# Fitting a minibinder to a patch of rings and hydroxyls

Tyrosine and tryptophan pose a double problem for a binder. Their broad rings favor being covered, yet their polar groups need new partners once water is pushed aside. The site considered here, on a target annotated as dihydrodipicolinate reductase from Alphaproteobacteria, mixes these rings with serines and aspartates across strands and loops.

All structures and binding outcomes here come from computation, not from experiments.

Target sequence: MRRFALFFALWPGVLVAGDFQKLSGEEILTTLAGKKLEYGAGVWQVFEASMTTQYFSGGPSVGRWAVRGDQYCSTWPPADLWACYDVWRNGEAIRFVDDAGGQTVGVYAK

Starting minibinder, 70 residues: QDEEVEIPLFPLQLLEQAFVRAGMSNREARALAEEFRRRFEGVVKSGRAFRRAKEEFVREAIARFRAALQ

Here is the predicted structure of the unmutated complex.
């Protein structure tokens, strides 16, 4: 056994095993409500149980979120368009997938 | 591999927010946000670099929009 194998356990996301599982609408709600995700490099997002969401990237942005069917959706006033995403989960990693196949992965804040 | 950044999905809506605040229609704002995705797909390496690219793109797009109103 070699001590060098332990160097790969630096981040929670490194230990994620298995595959991402697609979440139902009910699972999206419990997975996000009241939670904070970190996207790296000081970028994070909070999903309040009040259905307010805050996205921080050099400064805060405030929007609304909702669960519609089996999707996470958000809107960011004064823009009035909604965008919806499939949500997948693998352990502490949450993946959002838009209708063009673009992906964003966040991990629960520690 | 390290050049690929998946964070841009949520920033598209935040770009739309910024553009509508500047006076663009929702259609114009969405089209510009999609242009940002096309330009930076597979290029931005970090959240800091992504934030800077976003801010610069927003400034340039708003300047072009205001010039077109002349």
């Amino acid at each position: 056994m070699r001590r060098f194998a332990l160097f790969f356990a630096l981040w929670p996301g490194v230990l994620v095993a298995g595959d991402f599982q697609k979440l139902s609408g009910e699972e999206i709600l419990t997975t996000l409500a009241g939670k904070k995700l970190e996207y790296g490099a000081g970028v994070w997002q909070v999903f309040e149980a009040s259905m307010t969401t805050q996205y921080f990237s050099g400064g805060p942005s405030v929007g609304r979120w909702a669960v519609r069917g089996d999707q996470y959706c958000s809107t960011w006033p004064p823009a009035d368009l909604w965008a919806c995403y499939d949500v997948w989960r693998n352990g502490e990693a949450i993946r959002f997938v838009d209708d063009a196949g673009g992906q964003t992965v966040g991990v629960y804040a520690k | 591999q390290d050049e690929e950044v998946e964070i841009p999905l949520f920033p598209l809506q935040l770009l739309e927010q910024a553009f509508v605040r500047a006076g663009m229609s929702n259609r114009e704002a969405r089209a510009l946000a999609e242009e940002f995705r096309r330009r930076f797909e597979g290029v931005v390496k970090s959240g800091r670099a992504f934030r800077r690219a976003k801010e610069e793109f927003v400034r340039e797009a708003i300047a072009r929009f205001r010039a077109a109103l002349q």

The binder lays its first helix across the site, with further contacts from its second. Each design alters the best design so far. Target residues are labelled as such, and all others belong to the binder.

## Design 1: Arg13, Met16 and Ile20

In the first helix, Gln13 hydrogen-bonds to target Ser74, Trp76 and Tyr85, Glu16 grazes a target loop, and Val20 rests on target Pro78 and Ala79. What happens with arginine in place of Gln13, methionine in place of Glu16 and isoleucine in place of Val20?

Prediction: The trio is predicted to weaken binding greatly, and no reliable bound structure emerges. Arginine may be unable to reproduce glutamine's hydrogen bonds, though its effect is not isolated.

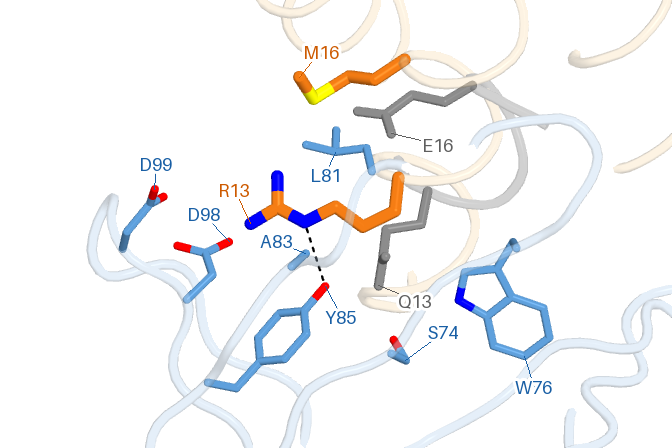
Arginine in place of Gln13 and methionine in place of Glu16 near target Ser74, Trp76 and Tyr85, with old side chains gray, new ones orange and target residues blue. The close-ups each come from a single predicted structure, whose polar contacts are dashed; the text goes by what most predictions agree on, which may be fewer bonds.

## Design 2: Gln10

Phe10, in the first helix, nestles among target Tyr39, Tyr55, Tyr72, Tyr85, Phe96 and Thr104. How does glutamine in place of Phe10 fare?

Prediction: This substitution is predicted to be deleterious. The binder's placement becomes uncertain, plausibly because the ring's packing is lost without enough compensation.

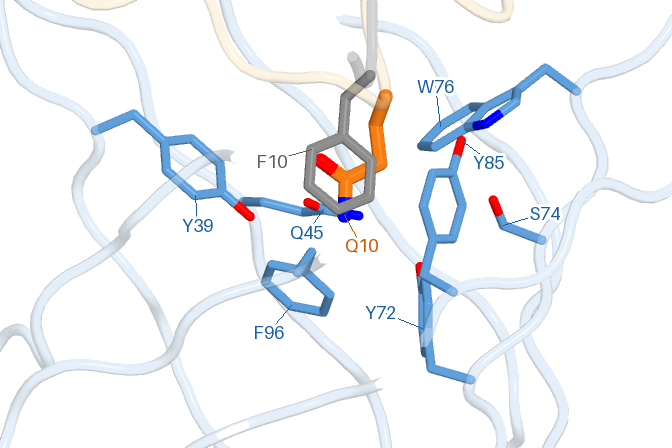
Glutamine in place of Phe10, near target Tyr39, Gln45 and Phe96.

## Design 3: Arg6, Leu10 and Lys16

Glu6, in the opening loop, brushes the strand around target Thr104, while Phe10 meets the aromatic cluster and Glu16 skims target Leu81. What follows from arginine in place of Glu6, leucine in place of Phe10 and lysine in place of Glu16?

Prediction: Binding is predicted to weaken, and the new contacts cannot be assigned. Either the smaller side chain at position 10 or the two charge reversals could be responsible.

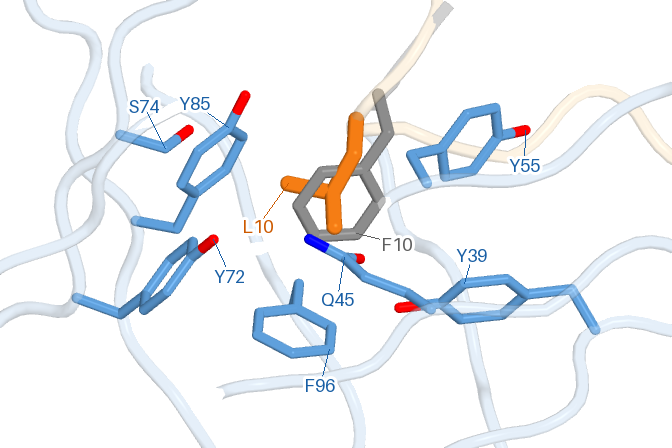
Leucine in place of Phe10, near target Tyr39, Tyr55 and Phe96.

## Design 4: Gln41

Glu41 lies in a loop and makes no lasting contact with the target. Does glutamine in place of Glu41 matter?

Prediction: Removing this charge is predicted to be deleterious and leaves the binding geometry in doubt. The contacts offer no explanation.

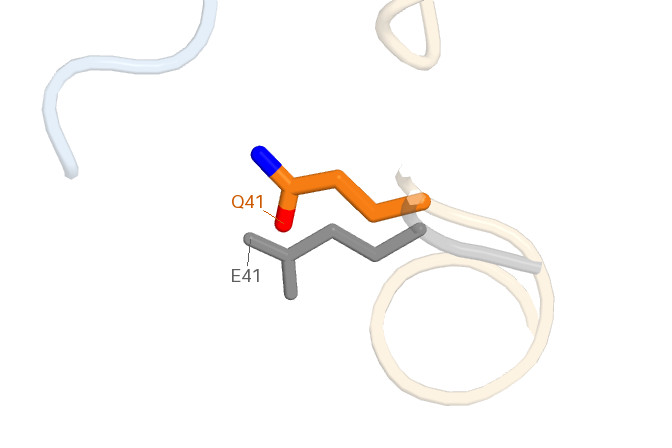
Glutamine in place of Glu41, overlaid on the earlier pose, with no target residue close enough to draw.

## Design 5: Asp6, Gln10 and Leu16

Glu6 and Glu16 sit at the fringe of the interface, and Phe10 among the target's rings. What about aspartate in place of Glu6, glutamine in place of Phe10 and leucine in place of Glu16?

Prediction: Together they are predicted to weaken binding, with no dependable pose. The fringe substitutions apparently do not make up for the lost ring.

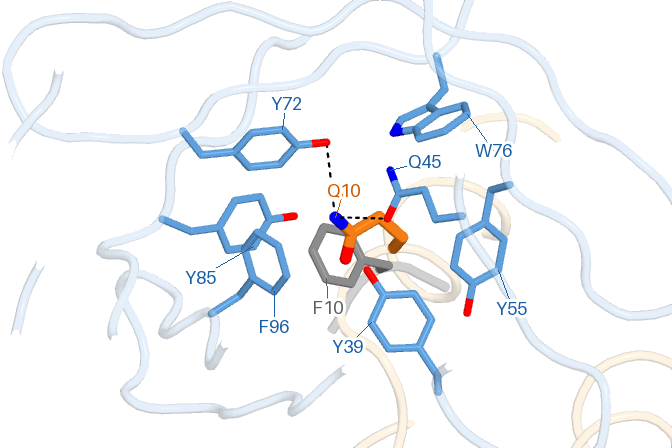
Glutamine in place of Phe10, near target Tyr39, Gln45 and Tyr55.

## Design 6: Tyr9, Phe17 and Phe26

In the first helix, Leu9 lies against target Asp98 and Gly102 through Thr104, and Gln17 hydrogen-bonds to the backbone of target Pro77. Asn26, in the second, bonds to target Asp80. How does the site take tyrosine in place of Leu9 and phenylalanine in place of both Gln17 and Asn26?

Prediction: The set is predicted to be deleterious, and the complex is unresolved. Added bulk may contribute, as may phenylalanine's inability to replace an amide's hydrogen bonds.

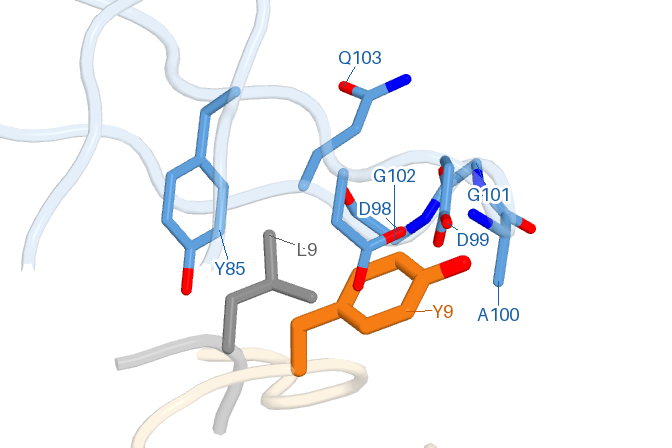
Tyrosine in place of Leu9, overlaid on the earlier pose near target Tyr85, Asp98 and Gly102.

## Design 7: Pro14

Leu14, midway along the first helix, covers target Tyr55, Ser61 and Trp76. What does proline in place of Leu14 do?

Prediction: It is predicted to weaken binding, leaving no trustworthy pose. Proline has less reach than leucine and probably covers these rings less well.

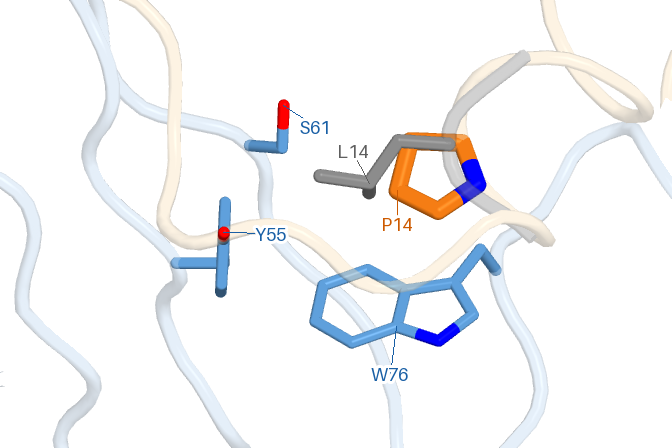
Proline in place of Leu14, overlaid on the earlier pose near target Tyr55, Ser61 and Trp76.

## Design 8: Ser6, Arg9 and Lys21

Glu6 skims the target strand where Leu9 rests, and Arg21, in the first helix, leans on target Pro78. What comes of serine in place of Glu6, arginine in place of Leu9 and lysine in place of Arg21?

Prediction: Weaker binding is predicted, without a clear bound arrangement. Despite nearby target Asp98, arginine may fit poorly in leucine's space, though any of the three could matter.

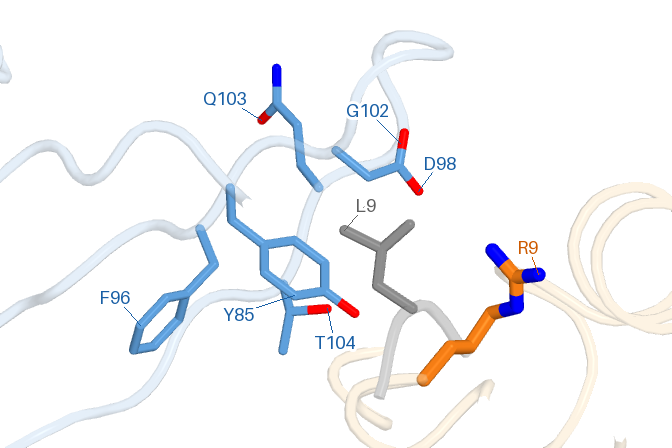
Arginine in place of Leu9, near target Asp98, Gly102 and Thr104.

## Design 9: His10

Phe10 presents a nonpolar ring to the target's aromatic cluster. How does a smaller, polar ring compare, with histidine in place of Phe10?

Prediction: Histidine is predicted to be deleterious, and its contacts remain uncertain. Simply having a ring seems insufficient to replace phenylalanine's packing.

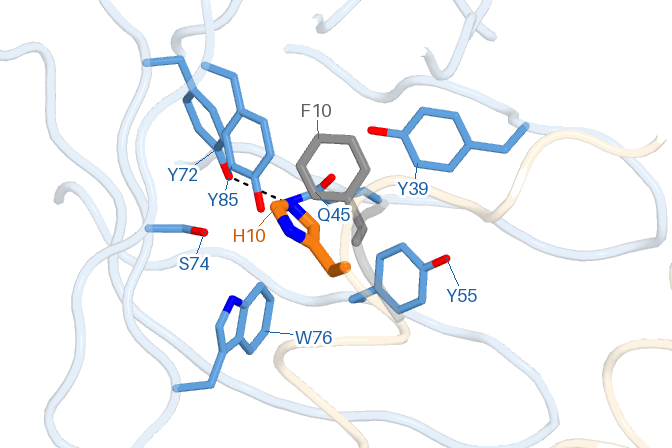
Histidine in place of Phe10, near target Tyr39, Tyr55 and Tyr85.

## Design 10: Leu7, Trp9 and Leu37

Ile7, in the opening loop, touches target Tyr39. Leu9 adjoins target Asp98, which forms a salt bridge with Arg37 of the second helix. What happens with leucine in place of Ile7, tryptophan in place of Leu9 and leucine in place of Arg37?

Prediction: These substitutions are predicted to weaken binding, and the binder cannot be placed reliably. Crowding at position 9 and removal of the salt bridge are both plausible causes.

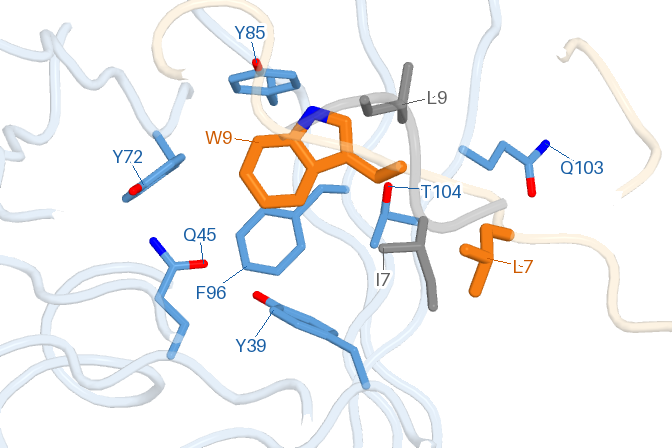
Tryptophan in place of Leu9 and leucine in place of Ile7, overlaid on the earlier pose near target Tyr39, Phe96 and Thr104.

## Design 11: Ser6, His9 and Ser48

Glu6 and Leu9 both lie by target Thr104, while Arg48, in the third helix, has no steady target partner. What about serine in place of Glu6, histidine in place of Leu9 and serine in place of Arg48?

Prediction: The combination is predicted to be deleterious, with an uncertain pose. Every design replacing Leu9 has lost ground, which suggests a preference for leucine, but none changes it alone.

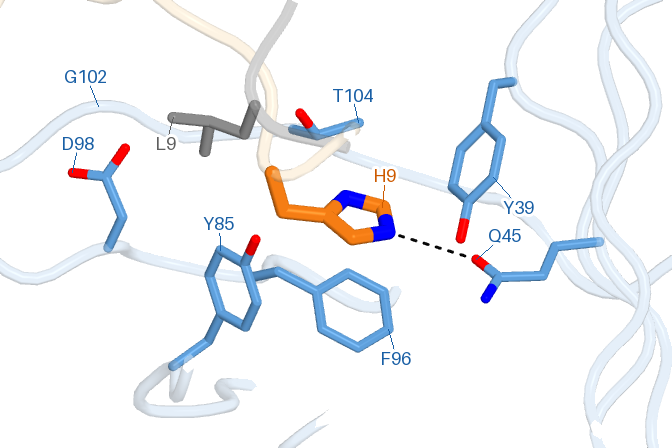
Histidine in place of Leu9, near target Tyr85, Asp98 and Thr104.

## Design 12: Gln10, Asp11 and Leu47

The starting sequence is still the best design so far. Its Phe10 sits among the target's rings, Pro11 grazes target Tyr55, and Gly47, in the third helix, makes no lasting contact. What follows from glutamine in place of Phe10, aspartate in place of Pro11 and leucine in place of Gly47?

Prediction: The trio is predicted to strengthen binding greatly, and all three are carried forward. Gln10 hydrogen-bonds to target Tyr39 and Gln45 while lying against target Tyr39 and Tyr55. Asp11 bonds to target Tyr55 and Ser57, and Leu47 lightly touches target Ala41 and Val43. Elsewhere, Arg30 gains a bond to the backbone of target Trp82, while Asn26 trades its bond to the side chain of target Asp80 for packing.

Gln10 alone is predicted to be deleterious, so its context matters. Neighboring polar residues may together satisfy enough of the target's polar groups to repay the lost ring, although the contributions of Asp11 and Leu47 cannot be separated.

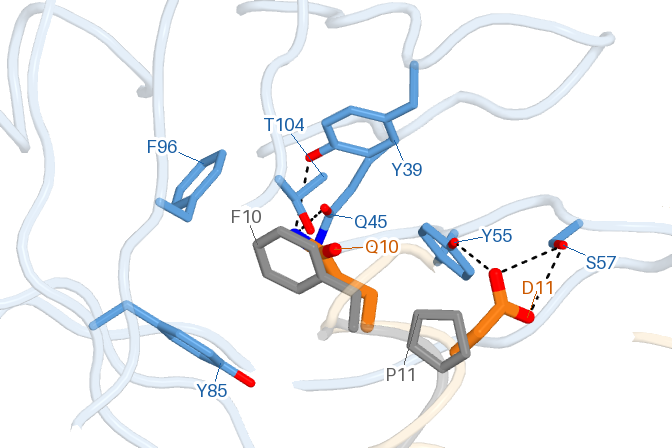
Glutamine in place of Phe10 and aspartate in place of Pro11, near target Tyr39, Gln45, Tyr55 and Ser57.

## Design 13: Asn14

Leu14 touches target Ser61 as well as the rings of target Tyr55 and Trp76. How does asparagine in place of Leu14 fare?

Prediction: It is predicted to be strongly deleterious. Asn14 hydrogen-bonds to target Ser61 and still meets target Trp76, but leaves target Tyr55, and Gln10 loses its bonds to target Tyr39 and Gln45. Leucine's nonpolar bulk probably helps seat the helix for those bonds.

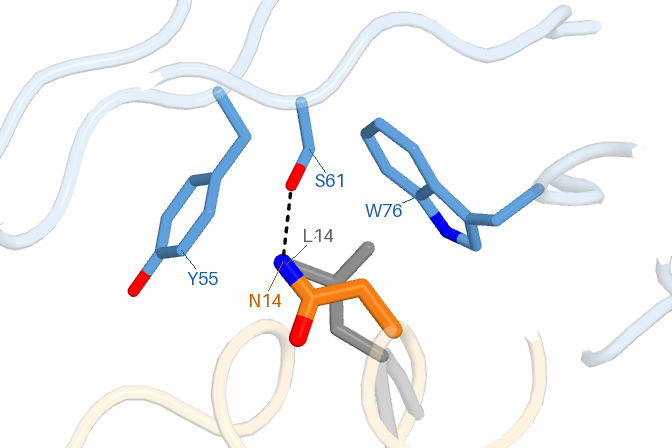
Asparagine in place of Leu14, near target Tyr55, Ser61 and Trp76.

## Design 14: Pro18

Ala18 belongs to the first helix but has no persistent target contact. What does proline in place of Ala18 do?

Prediction: Proline is predicted to be beneficial and joins the best design so far. It makes no steady contact either, but Asn26 regains its bond to the side chain of target Asp80. A subtle change in helix shape might be responsible, though the contacts do not establish this.

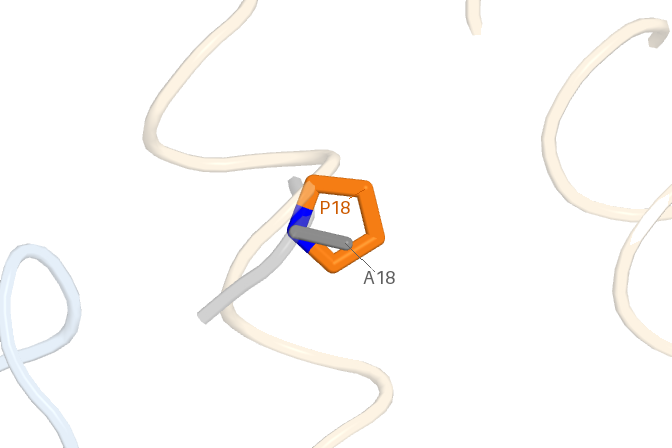
Proline in place of Ala18, with no target residue close enough to draw.

## Design 15: Pro14

Leu14 still covers target Tyr55, Ser61 and Trp76. How does proline in place of Leu14 behave in the updated binder?

Prediction: Binding is predicted to weaken sharply. Pro14 misses target Tyr55, Gln10 loses its bond to target Gln45, and Gln13 loses those to target Trp76 and Tyr85. As with asparagine, reduced packing seems to unsettle nearby hydrogen bonds.

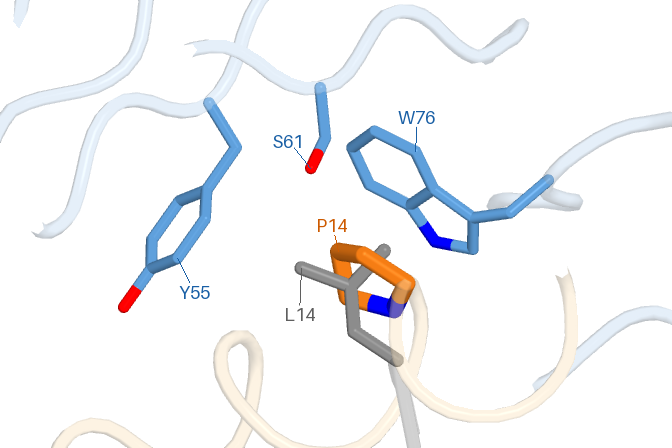
Proline in place of Leu14, near target Tyr55, Ser61 and Trp76.

## Design 16: Met26

Asn26 hydrogen-bonds to both the backbone and side chain of target Asp80 and rests against target Leu81. What comes of methionine in place of Asn26?

Prediction: This is predicted to weaken binding greatly. Met26 keeps only the contact with target Leu81, and Arg30 loses its bond to target Trp82. The amide likely fastens this target loop in a way that packing alone cannot.

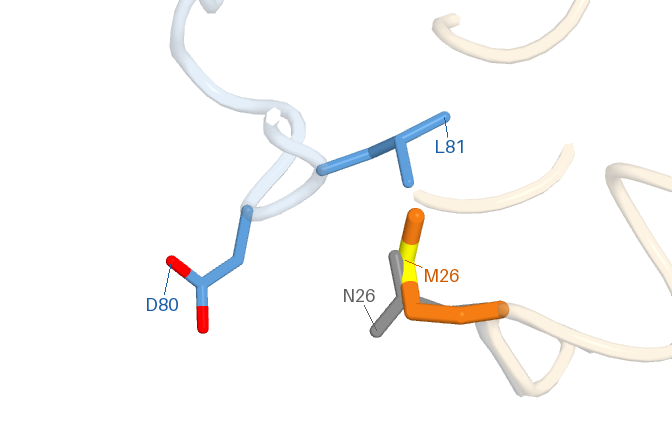
Methionine in place of Asn26 near target Asp80 and Leu81, with the old binder overlaid on the new pose.

## Design 17: Pro14, Gln41 and Arg67

Leu14 spans target Tyr55, Ser61 and Trp76, whereas Glu41 and the third helix's Ala67 lack steady target contacts. What happens with proline in place of Leu14, glutamine in place of Glu41 and arginine in place of Ala67?

Prediction: The set is predicted to be strongly deleterious. Pro14 retains only target Trp76, and Gln10, Gln13 and Arg30 all lose hydrogen bonding. Proline is the likeliest cause, given its large effect alone.

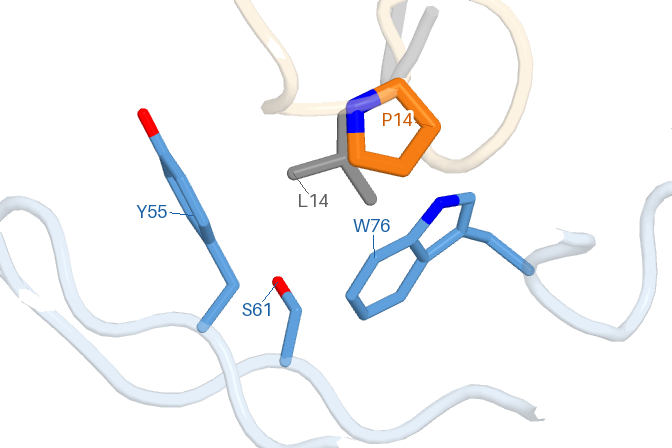
Proline in place of Leu14, beside target Tyr55, Ser61 and Trp76.

## The resulting binder: Gln10, Asp11, Pro18 and Leu47

Design 14 is the best overall. It has a confidently modelled interface and is predicted to bind far better than the start.

Final sequence: QDEEVEIPLQDLQLLEQPFVRAGMSNREARALAEEFRRRFEGVVKSLRAFRRAKEEFVREAIARFRAALQ

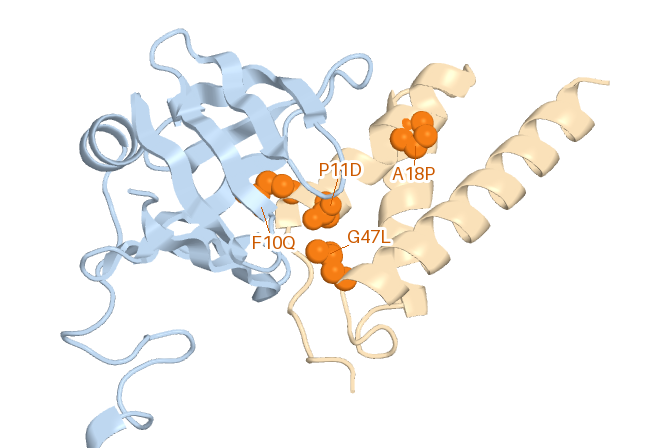
The whole final complex, with the target pale blue, the binder pale orange and side chains that differ from the start as orange spheres.

## What this target wants from a binder

The predictions favor a first helix that combines hydrogen bonding with leucine packing. Gln10 and Asp11, introduced alongside Leu47, pair with target Tyr39, Gln45, Tyr55 and Ser57, while Gln13 serves target Ser74, Trp76 and Tyr85. Leu14 covers target Tyr55 and Trp76, and Leu9 lies against the strand around target Thr104. Proline is favored at position 18, away from direct contact.

In the second helix, the predictions favor the small amide of Asn26 at target Asp80. Gln17 and Arg30 also bond to that target loop's backbone, and Arg37 pairs with target Asp98, though none of these three, nor Leu9 or Gln13, is tested alone.

The predictions argue against proline or asparagine at position 14, methionine at 26, glutamine at 41, and glutamine or histidine at 10 without supporting substitutions. Above all, they favor giving the target's polar groups partners while keeping its rings covered.